User: The target is heat shock protein HspQ from a Planctomycetota bacterium.

Target sequence: MEEKFKYTVGQLVEHQRYSYRGVVVSRDSSCQASSEWYEGNLTQPAREQPWYHVLVHGGDHSTYVAEENLREDTGGEQVIHPLAATFFMYFTEGRYTPREGASFPGAEG

Starting minibinder: RTLTEVQISYLFFRATVFLIYHNPAGATDEELIEVMFRKIHKDLVKDYGFSAAEADEIVAEYRGDKERVDRQIRFLKMN

Backbone model:
Amino acid sequence: MEEKFKYTVGQLVEHQRYSYRGVVVSRDSSCQASSEWYEGNLTQPAREQPWYHVLVHGGDHSTYVAEENLREDTGGEQVIHPLAATFFMYFTEGRYTPREGASFPGAEG
Amino acid sequence: RTLTEVQISYLFFRATVFLIYHNPAGATDEELIEVMFRKIHKDLVKDYGFSAAEADEIVAEYRGDKERVDRQIRFLKMN
């Protein structure tokens, strides 16, 4: 069976255009962003593909990224981010394990 | 009372997620920053137990952290 998502929560990824790397903390089967955010961005990748919230290595920020703009980060090193321990409990074999009970903040914020 | 780096990072994270889902039409960067801090203020009061006056002070401090604020807005657009 063909998988719907290319990447999993806790997987290390790299952005193809901007060359930053990070860890996936949440994923959507299609873009859930407002039209205003989507149209205001530098690019408009198709909404009808998976989109991922990513904690960016080396900073304190995150991004919301279309699947087509990501690739696997094969270097396998931990991400330095103040929220990594908030979302994850273990880093083993190049990947993070999500904390039970941690939840991604919803749109009702 | 002061916030840890984890706490402030989480507040900014929640505010940027809120902007992604609720970005106002035609918003300038300054308008996005205002929405971001309105959300942070709300969360400080509702979820962290600060008074409105305490939240005002915390927001004023982090609104002055221009490099952090600009970084949040810049990366918000890197999809």

Advisor: All structures and outcomes here are model predictions, not experimental measurements.

User: The first trial changes the binder's Glu5 to Asp and Gln72 to Ala. What happens?

Advisor: Predicted affinity holds level, so the starting design remains the reference. Asp5, in helix 1, no longer sits close to the like charge of target Asp60, but it hardly reaches target Pro82. Ala72, in helix 4, gives up a hydrogen bond to Asp60. The effects may cancel, or each may be small.

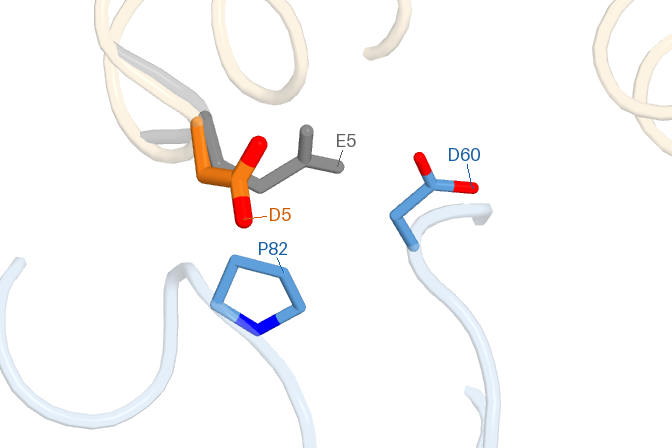
Glu5 to Asp near Asp60 and Pro82, with the old side chain gray, the new one orange and target residues blue. Dashes in these pictures mark polar contacts in a single prediction; the text counts only contacts that most of the models share.

User: What about Phe13 to Leu?

Advisor: It ranks better and becomes the reference. Leu13, in helix 1, keeps the nonpolar contacts with the target's Leu83, Phe87, Phe104 and Pro105, while letting go of Leu55 and Ser62. Since it touches less, the gain may come from a smaller, more flexible side chain fitting this hydrophobic patch more comfortably.

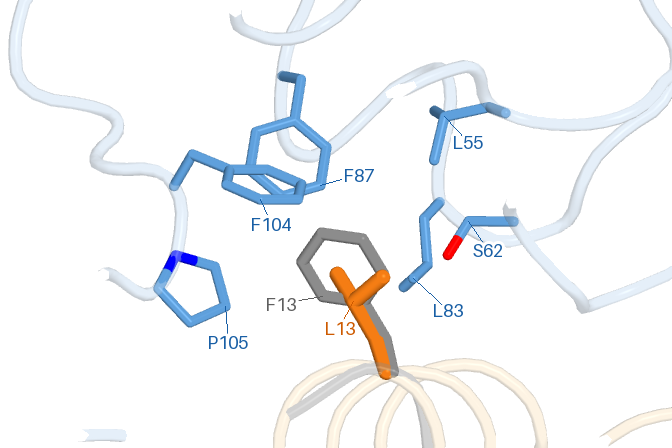
Phe13 to Leu among target Leu55, Ser62, Leu83, Phe87, Phe104 and Pro105.

User: And Arg68 to Glu with Asn79 to Leu?

Advisor: The pair is predicted to diminish binding and is dropped. In helix 4, Arg68's salt bridge to target Asp60 gives way to two neighboring negative charges. At the binder's C-terminus, Leu79 still lies against target Trp37, Asn41 and Trp51 but loses the hydrogen bonds to Thr43. Charge repulsion is a plausible cause, though the changes aren't tested separately.

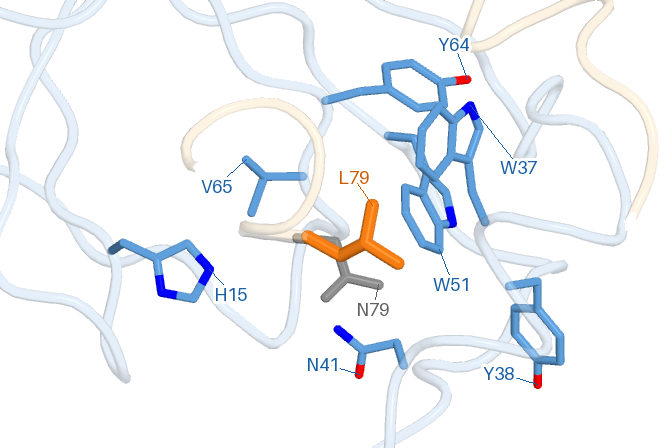
Asn79 to Leu beside target His15, Trp37, Asn41 and Trp51.

User: How does Ala25 to Phe fare?

Advisor: It ranks level with the reference, which stays. From the loop after helix 1, the ring reaches target Gly40 as well as Glu36. Neither offers much hydrophobic surface, which may be why the added bulk earns nothing.

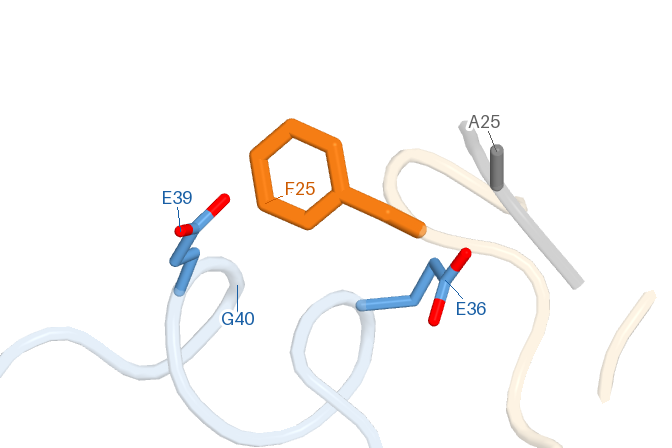
Ala25 to Phe near target Glu36, Glu39 and Gly40.

User: What comes of Gln72 to His and Asn79 to Pro?

Advisor: The modelled interface improves, and both changes enter the reference. His72 hydrogen-bonds to the backbone of target Asp60 as well as its side chain, and rests against Asp60 and His61. Binder Ser9 also gains a hydrogen bond to Asp60. Pro79 trades the bonds to target Thr43 for contact with Pro45. This trial alone cannot divide the credit.

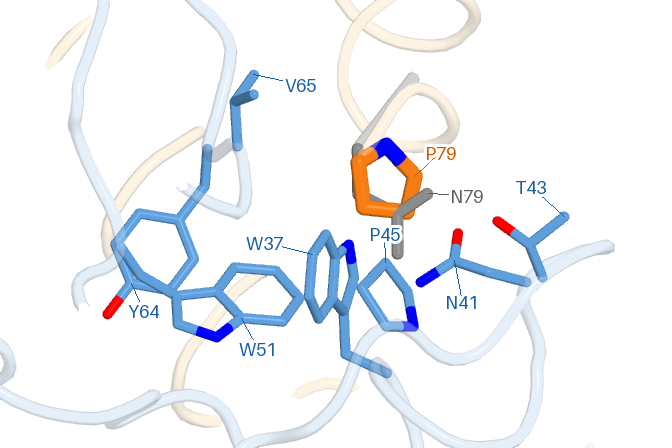
Asn79 to Pro among target Trp37, Asn41, Thr43, Pro45 and Trp51.

User: Suppose Leu76 goes to Val and Pro79 to Thr.

Advisor: Predicted affinity decreases, so neither is kept. Val76, in helix 4, loses the backbone hydrogen bond to target Trp37 and only grazes that residue. Thr79 bonds to target Thr43 but leaves Pro45. Valine's branching suits helices poorly and could shift the backbone, but either change may be responsible.

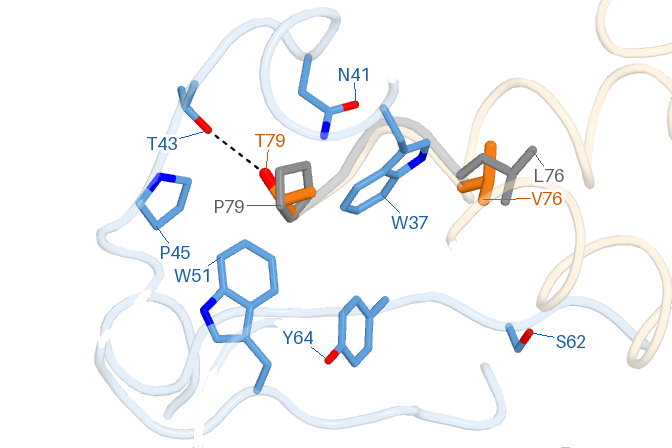
Pro79 to Thr and Leu76 to Val near target Trp37, Thr43, Pro45 and Ser62.

User: What does Ala25 to Lys do?

Advisor: Predicted binding is essentially unchanged, and Ala25 stays. Lysine could in principle pair with target Glu36, but it only brushes it, as alanine does, and no salt bridge forms.

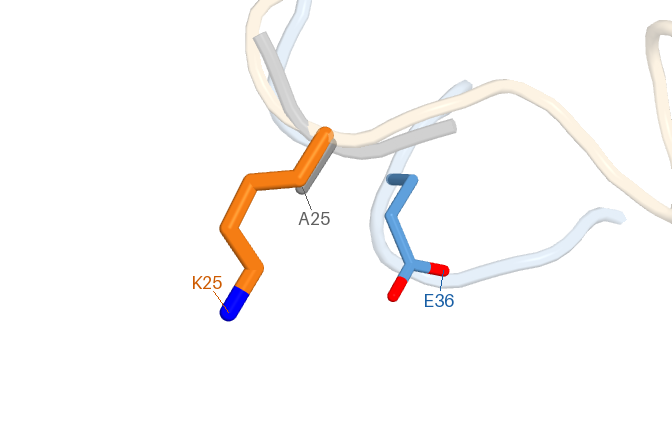
Ala25 to Lys beside target Glu36.

User: And Arg71 to Lys?

Advisor: This is computed to be neutral, leaving the reference as it is. Both long, positive side chains lean from helix 4 onto target His61, so the contact apparently doesn't need arginine's particular tip.

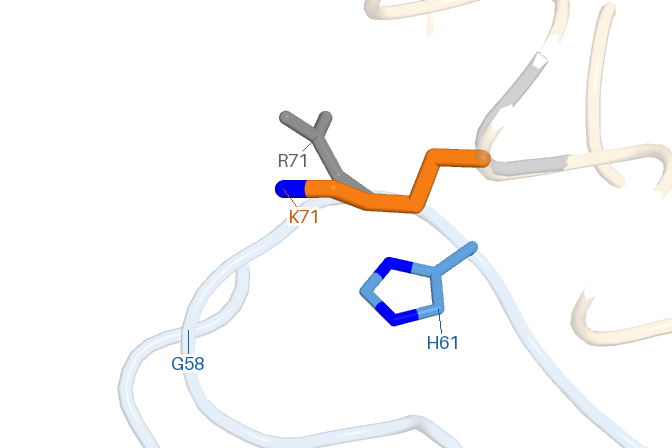
Arg71 to Lys near target Gly58 and His61.

User: How about Glu5 to Ser with Phe75 to Leu?

Advisor: The rank hardly moves, and the pair is not adopted. Ser5 removes a negative charge near target Asp60 but loses most contact with Pro82. Leu75, in helix 4, lies against target Tyr20, His61 and Thr63, without reaching Val56 or keeping the backbone bond to Thr63. An aromatic ring seems dispensable there, at least alongside Ser5.

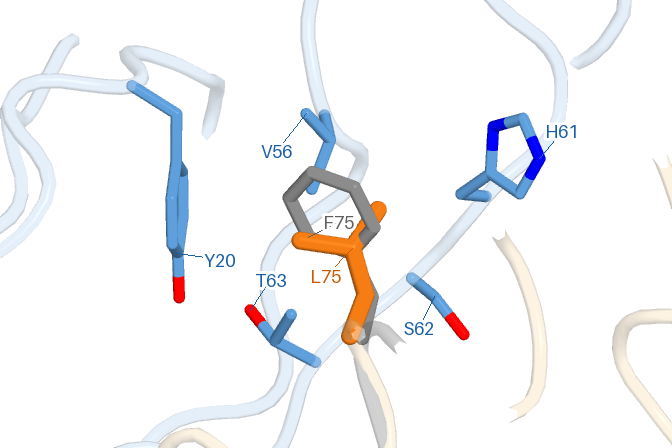
Phe75 to Leu among target Tyr20, Val56, His61 and Thr63.

User: What follows from Ala25 to Asp and His72 to Tyr?

Advisor: Together they are computed to be unfavorable and are discarded. Asp25 puts a negative charge against target Glu36. Tyr72 preserves histidine's contacts with target Asp60 and His61, but binder Ser9 loses its hold on Asp60. Either repulsion or the larger ring's effect on its surroundings could explain the decline.

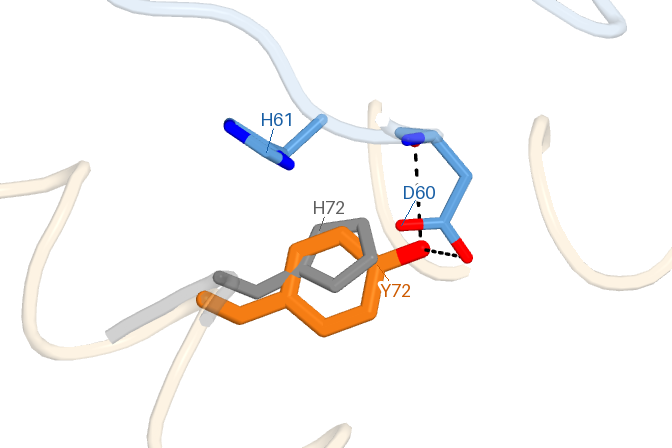
His72 to Tyr beside target Asp60 and His61.

User: And Asn23 to His with Lys77 to Arg?

Advisor: Predicted affinity stays about where it is, and so does the reference. His23, in the loop after helix 1, covers target Glu36 and Trp37 just as asparagine does. Arg77, in helix 4, skims target Tyr18 and Asn41 as lightly as lysine.

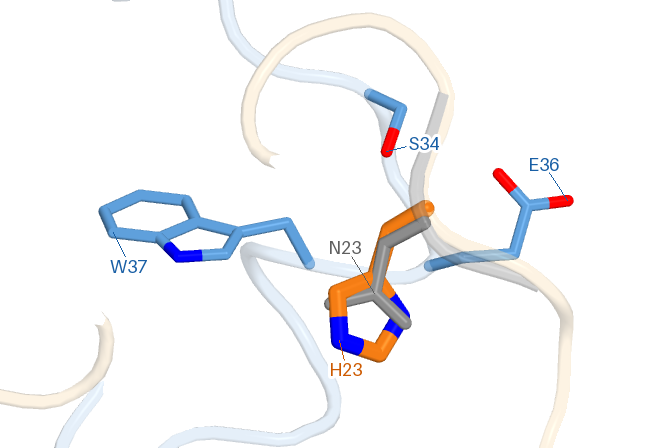
Asn23 to His near target Ser34, Glu36 and Trp37.

User: What happens with Tyr21 to Phe and Pro79 to Asn?

Advisor: They are predicted to boost binding, and both are carried forward. Phe21, in helix 1, lacks the hydroxyl that bonded to target His53, and touches Gln32 and Ala107 but no longer Ala33 or Gly106. Asn79 recovers the hydrogen bonds to target Thr43 while retaining Pro45. Elsewhere, binder Lys39 in helix 2 gains a bond to the backbone of target Glu108. The pair alone doesn't reveal which change matters.

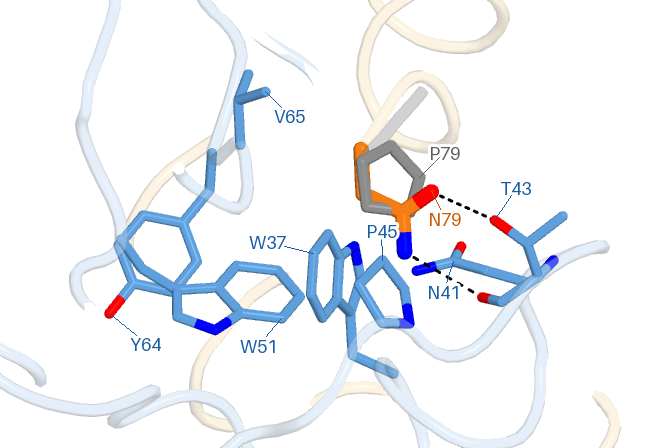
Pro79 to Asn among target Trp37, Asn41, Thr43, Pro45 and Trp51.

User: What about Val6 to Thr with Phe21 to Tyr?

Advisor: This ranks far worse, and the reference stands. Thr6, in helix 1, is as marginal as valine beside target Pro82, Leu83 and Thr86. Tyr21 regains target Ala33 and Gly106, but its hydroxyl finds no target partner, and binder Lys39 loses Glu108. Enclosing an unpaired polar group may be costly, although Thr6 could contribute too.

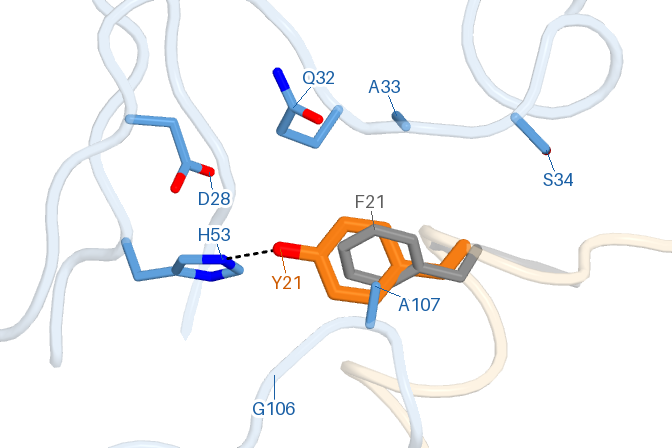
Phe21 to Tyr near target Gln32, Ala33, His53, Gly106 and Ala107.

User: How does Met78 to Val turn out?

Advisor: The modelled interface deteriorates, so Met78 is retained. In the binder's tail, valine still touches target Tyr18 and Tyr20 and adds Thr63, but the backbone hydrogen bond to Tyr20 disappears, as does the link from binder Lys39 to Glu108. Long, flexible methionine probably fits against these rings while leaving its backbone better placed.

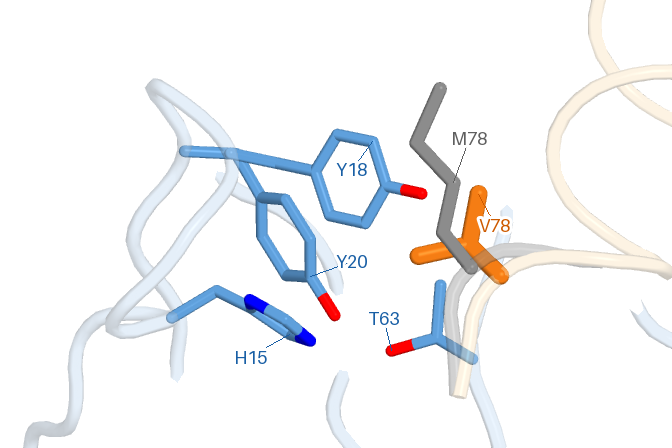
Met78 to Val beside target His15, Tyr18, Tyr20 and Thr63.

User: And Asn79 to Pro by itself?

Advisor: It is computed to make little difference, and Asn79 remains. Proline loses the bonds to target Thr43 and Ala66 but still nestles against Trp37, Asn41, Pro45 and Trp51. With the two residues interchangeable here, the earlier paired gains probably owe more to binder His72 and Phe21.

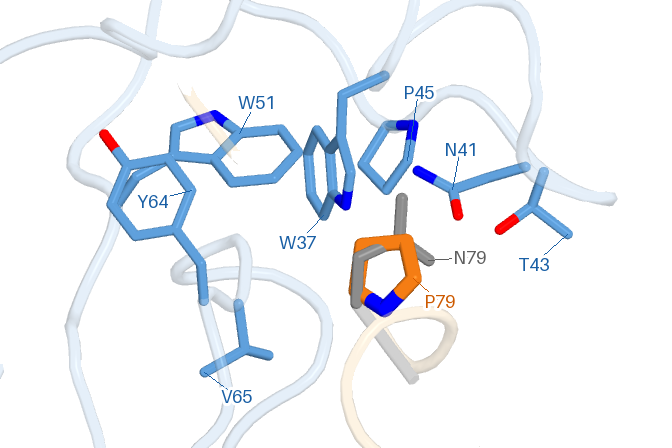
Asn79 to Pro near target Trp37, Asn41, Thr43, Pro45 and Trp51.

User: What is the effect of Val17 to Gln?

Advisor: It is predicted to diminish binding and is set aside. Val17, in helix 1, sits against target Phe104 and Pro105. Glutamine keeps Phe104, reaches Gly106 and hydrogen-bonds to His53, but leaves Pro105, while binder Lys39 loses Glu108. The new bond apparently doesn't repay putting a polar amide in a nonpolar spot.

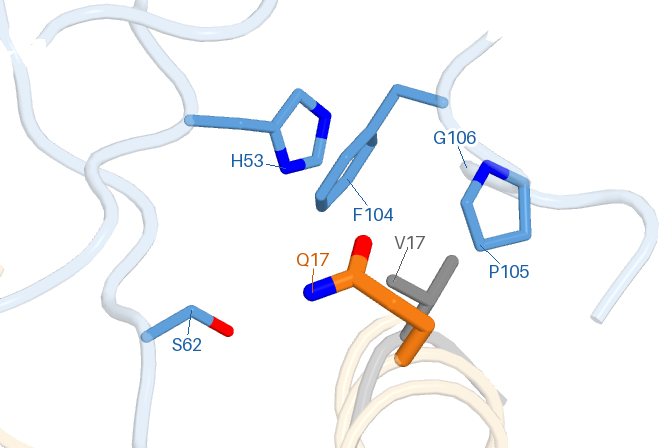
Val17 to Gln among target His53, Phe104, Pro105 and Gly106.

User: What about Asn79 to Tyr?

Advisor: Predicted affinity decreases sharply, so the change is rejected. Tyr79 gains contact with target Tyr38 and hydrogen bonds to His15 and Trp37, but abandons Thr43, Pro45 and Ala66. Farther off, binder Ser9 loses Asp60 and Val17 loses Pro105. Proline manages without the Thr43 bonds, so the likelier problem is a bulky ring shifting the binder.

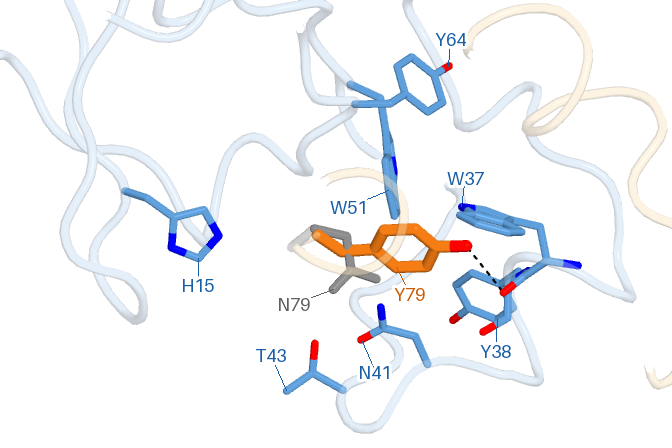
Asn79 to Tyr beside target His15, Trp37, Tyr38, Thr43 and Trp51.

User: How do Phe21 to Tyr and Asn23 to Gly perform?

Advisor: They rank worse and are not kept. Tyr21 now hydrogen-bonds to target Asp28 and His53, yet binder Lys39 again loses Glu108. Gly23 forfeits contact with target Trp37 and most of Glu36. Glycine may share the blame, but tyrosine fares poorly with or without hydrogen-bond partners, so an unpaired hydroxyl cannot be the whole explanation.

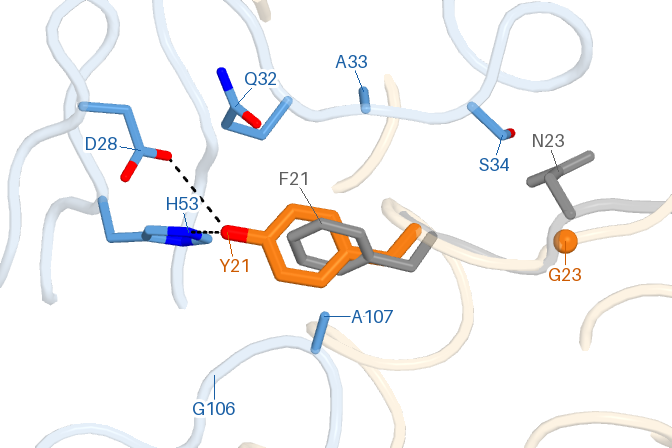
Phe21 to Tyr with Asn23 to Gly, shown with target Asp28, Gln32, Ser34 and His53.

User: And Phe75 to Tyr?

Advisor: Predicted binding is much the same, and Phe75 stays. Either ring contacts target Tyr20, Val56, His61 and Thr63, and the hydroxyl adds no bond to the target.

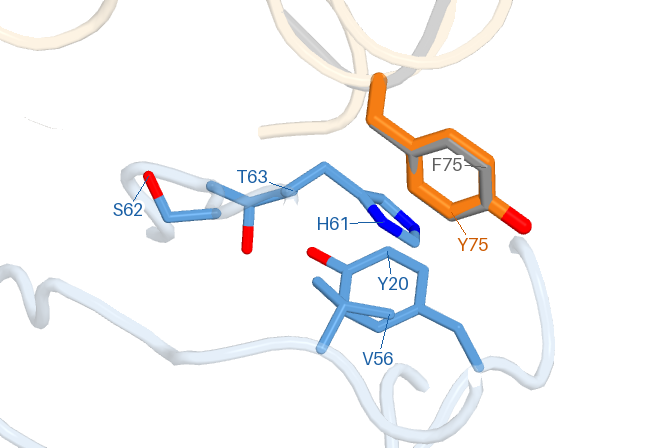
Phe75 to Tyr among target Tyr20, Val56, His61 and Thr63.

User: Which design is best overall?

Advisor: The one carrying Phe13 to Leu, Tyr21 to Phe and Gln72 to His. It ranks far better than the start, with a confidently predicted interface.

Its sequence: RTLTEVQISYLFLRATVFLIFHNPAGATDEELIEVMFRKIHKDLVKDYGFSAAEADEIVAEYRGDKERVDRHIRFLKMN

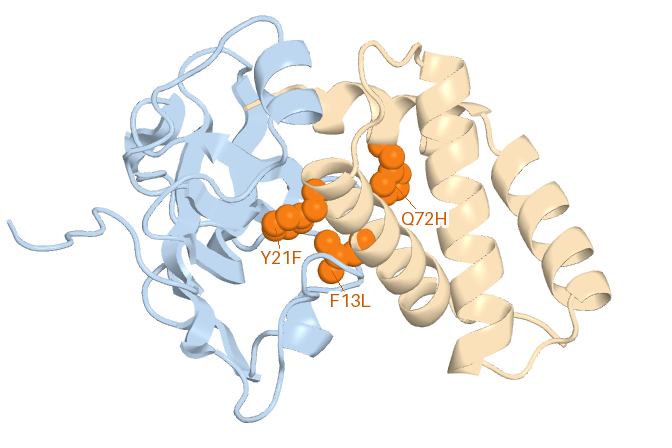
The whole final complex, with the target pale blue, the binder pale orange and side chains that differ from the start as orange spheres.

User: What does this target want from a binder?

Advisor: The predictions favor nonpolar side chains along binder helix 1: Leu13 and Val17 against the target patch around Phe104 and Pro105, and Phe21 near Gln32 and Ala107. Binder Ile20, never varied, adds contact with target Trp37 and Tyr64 and backbone bonds to Ser34.

Around target Asp60, they favor positive charges and hydrogen-bond donors, supplied by binder Ser9, Arg68, Arg71 and His72. At the C-terminal end, they favor Leu76 by target Trp37, Met78 against Tyr18 and Tyr20, and a compact Asn or Pro at binder position 79, beside Trp37 and Trp51. Binder position 75 accepts Phe, Tyr and apparently Leu, while 25 tolerates Phe or Lys without benefit.

The predictions disfavor Gln17, Val78 and especially Tyr79 in the binder. Paired changes also argue, less firmly, against Tyr21, Val76 and acidic residues facing target Asp60 or Glu36. Extra contacts or hydrogen bonds alone do not reliably raise predicted affinity.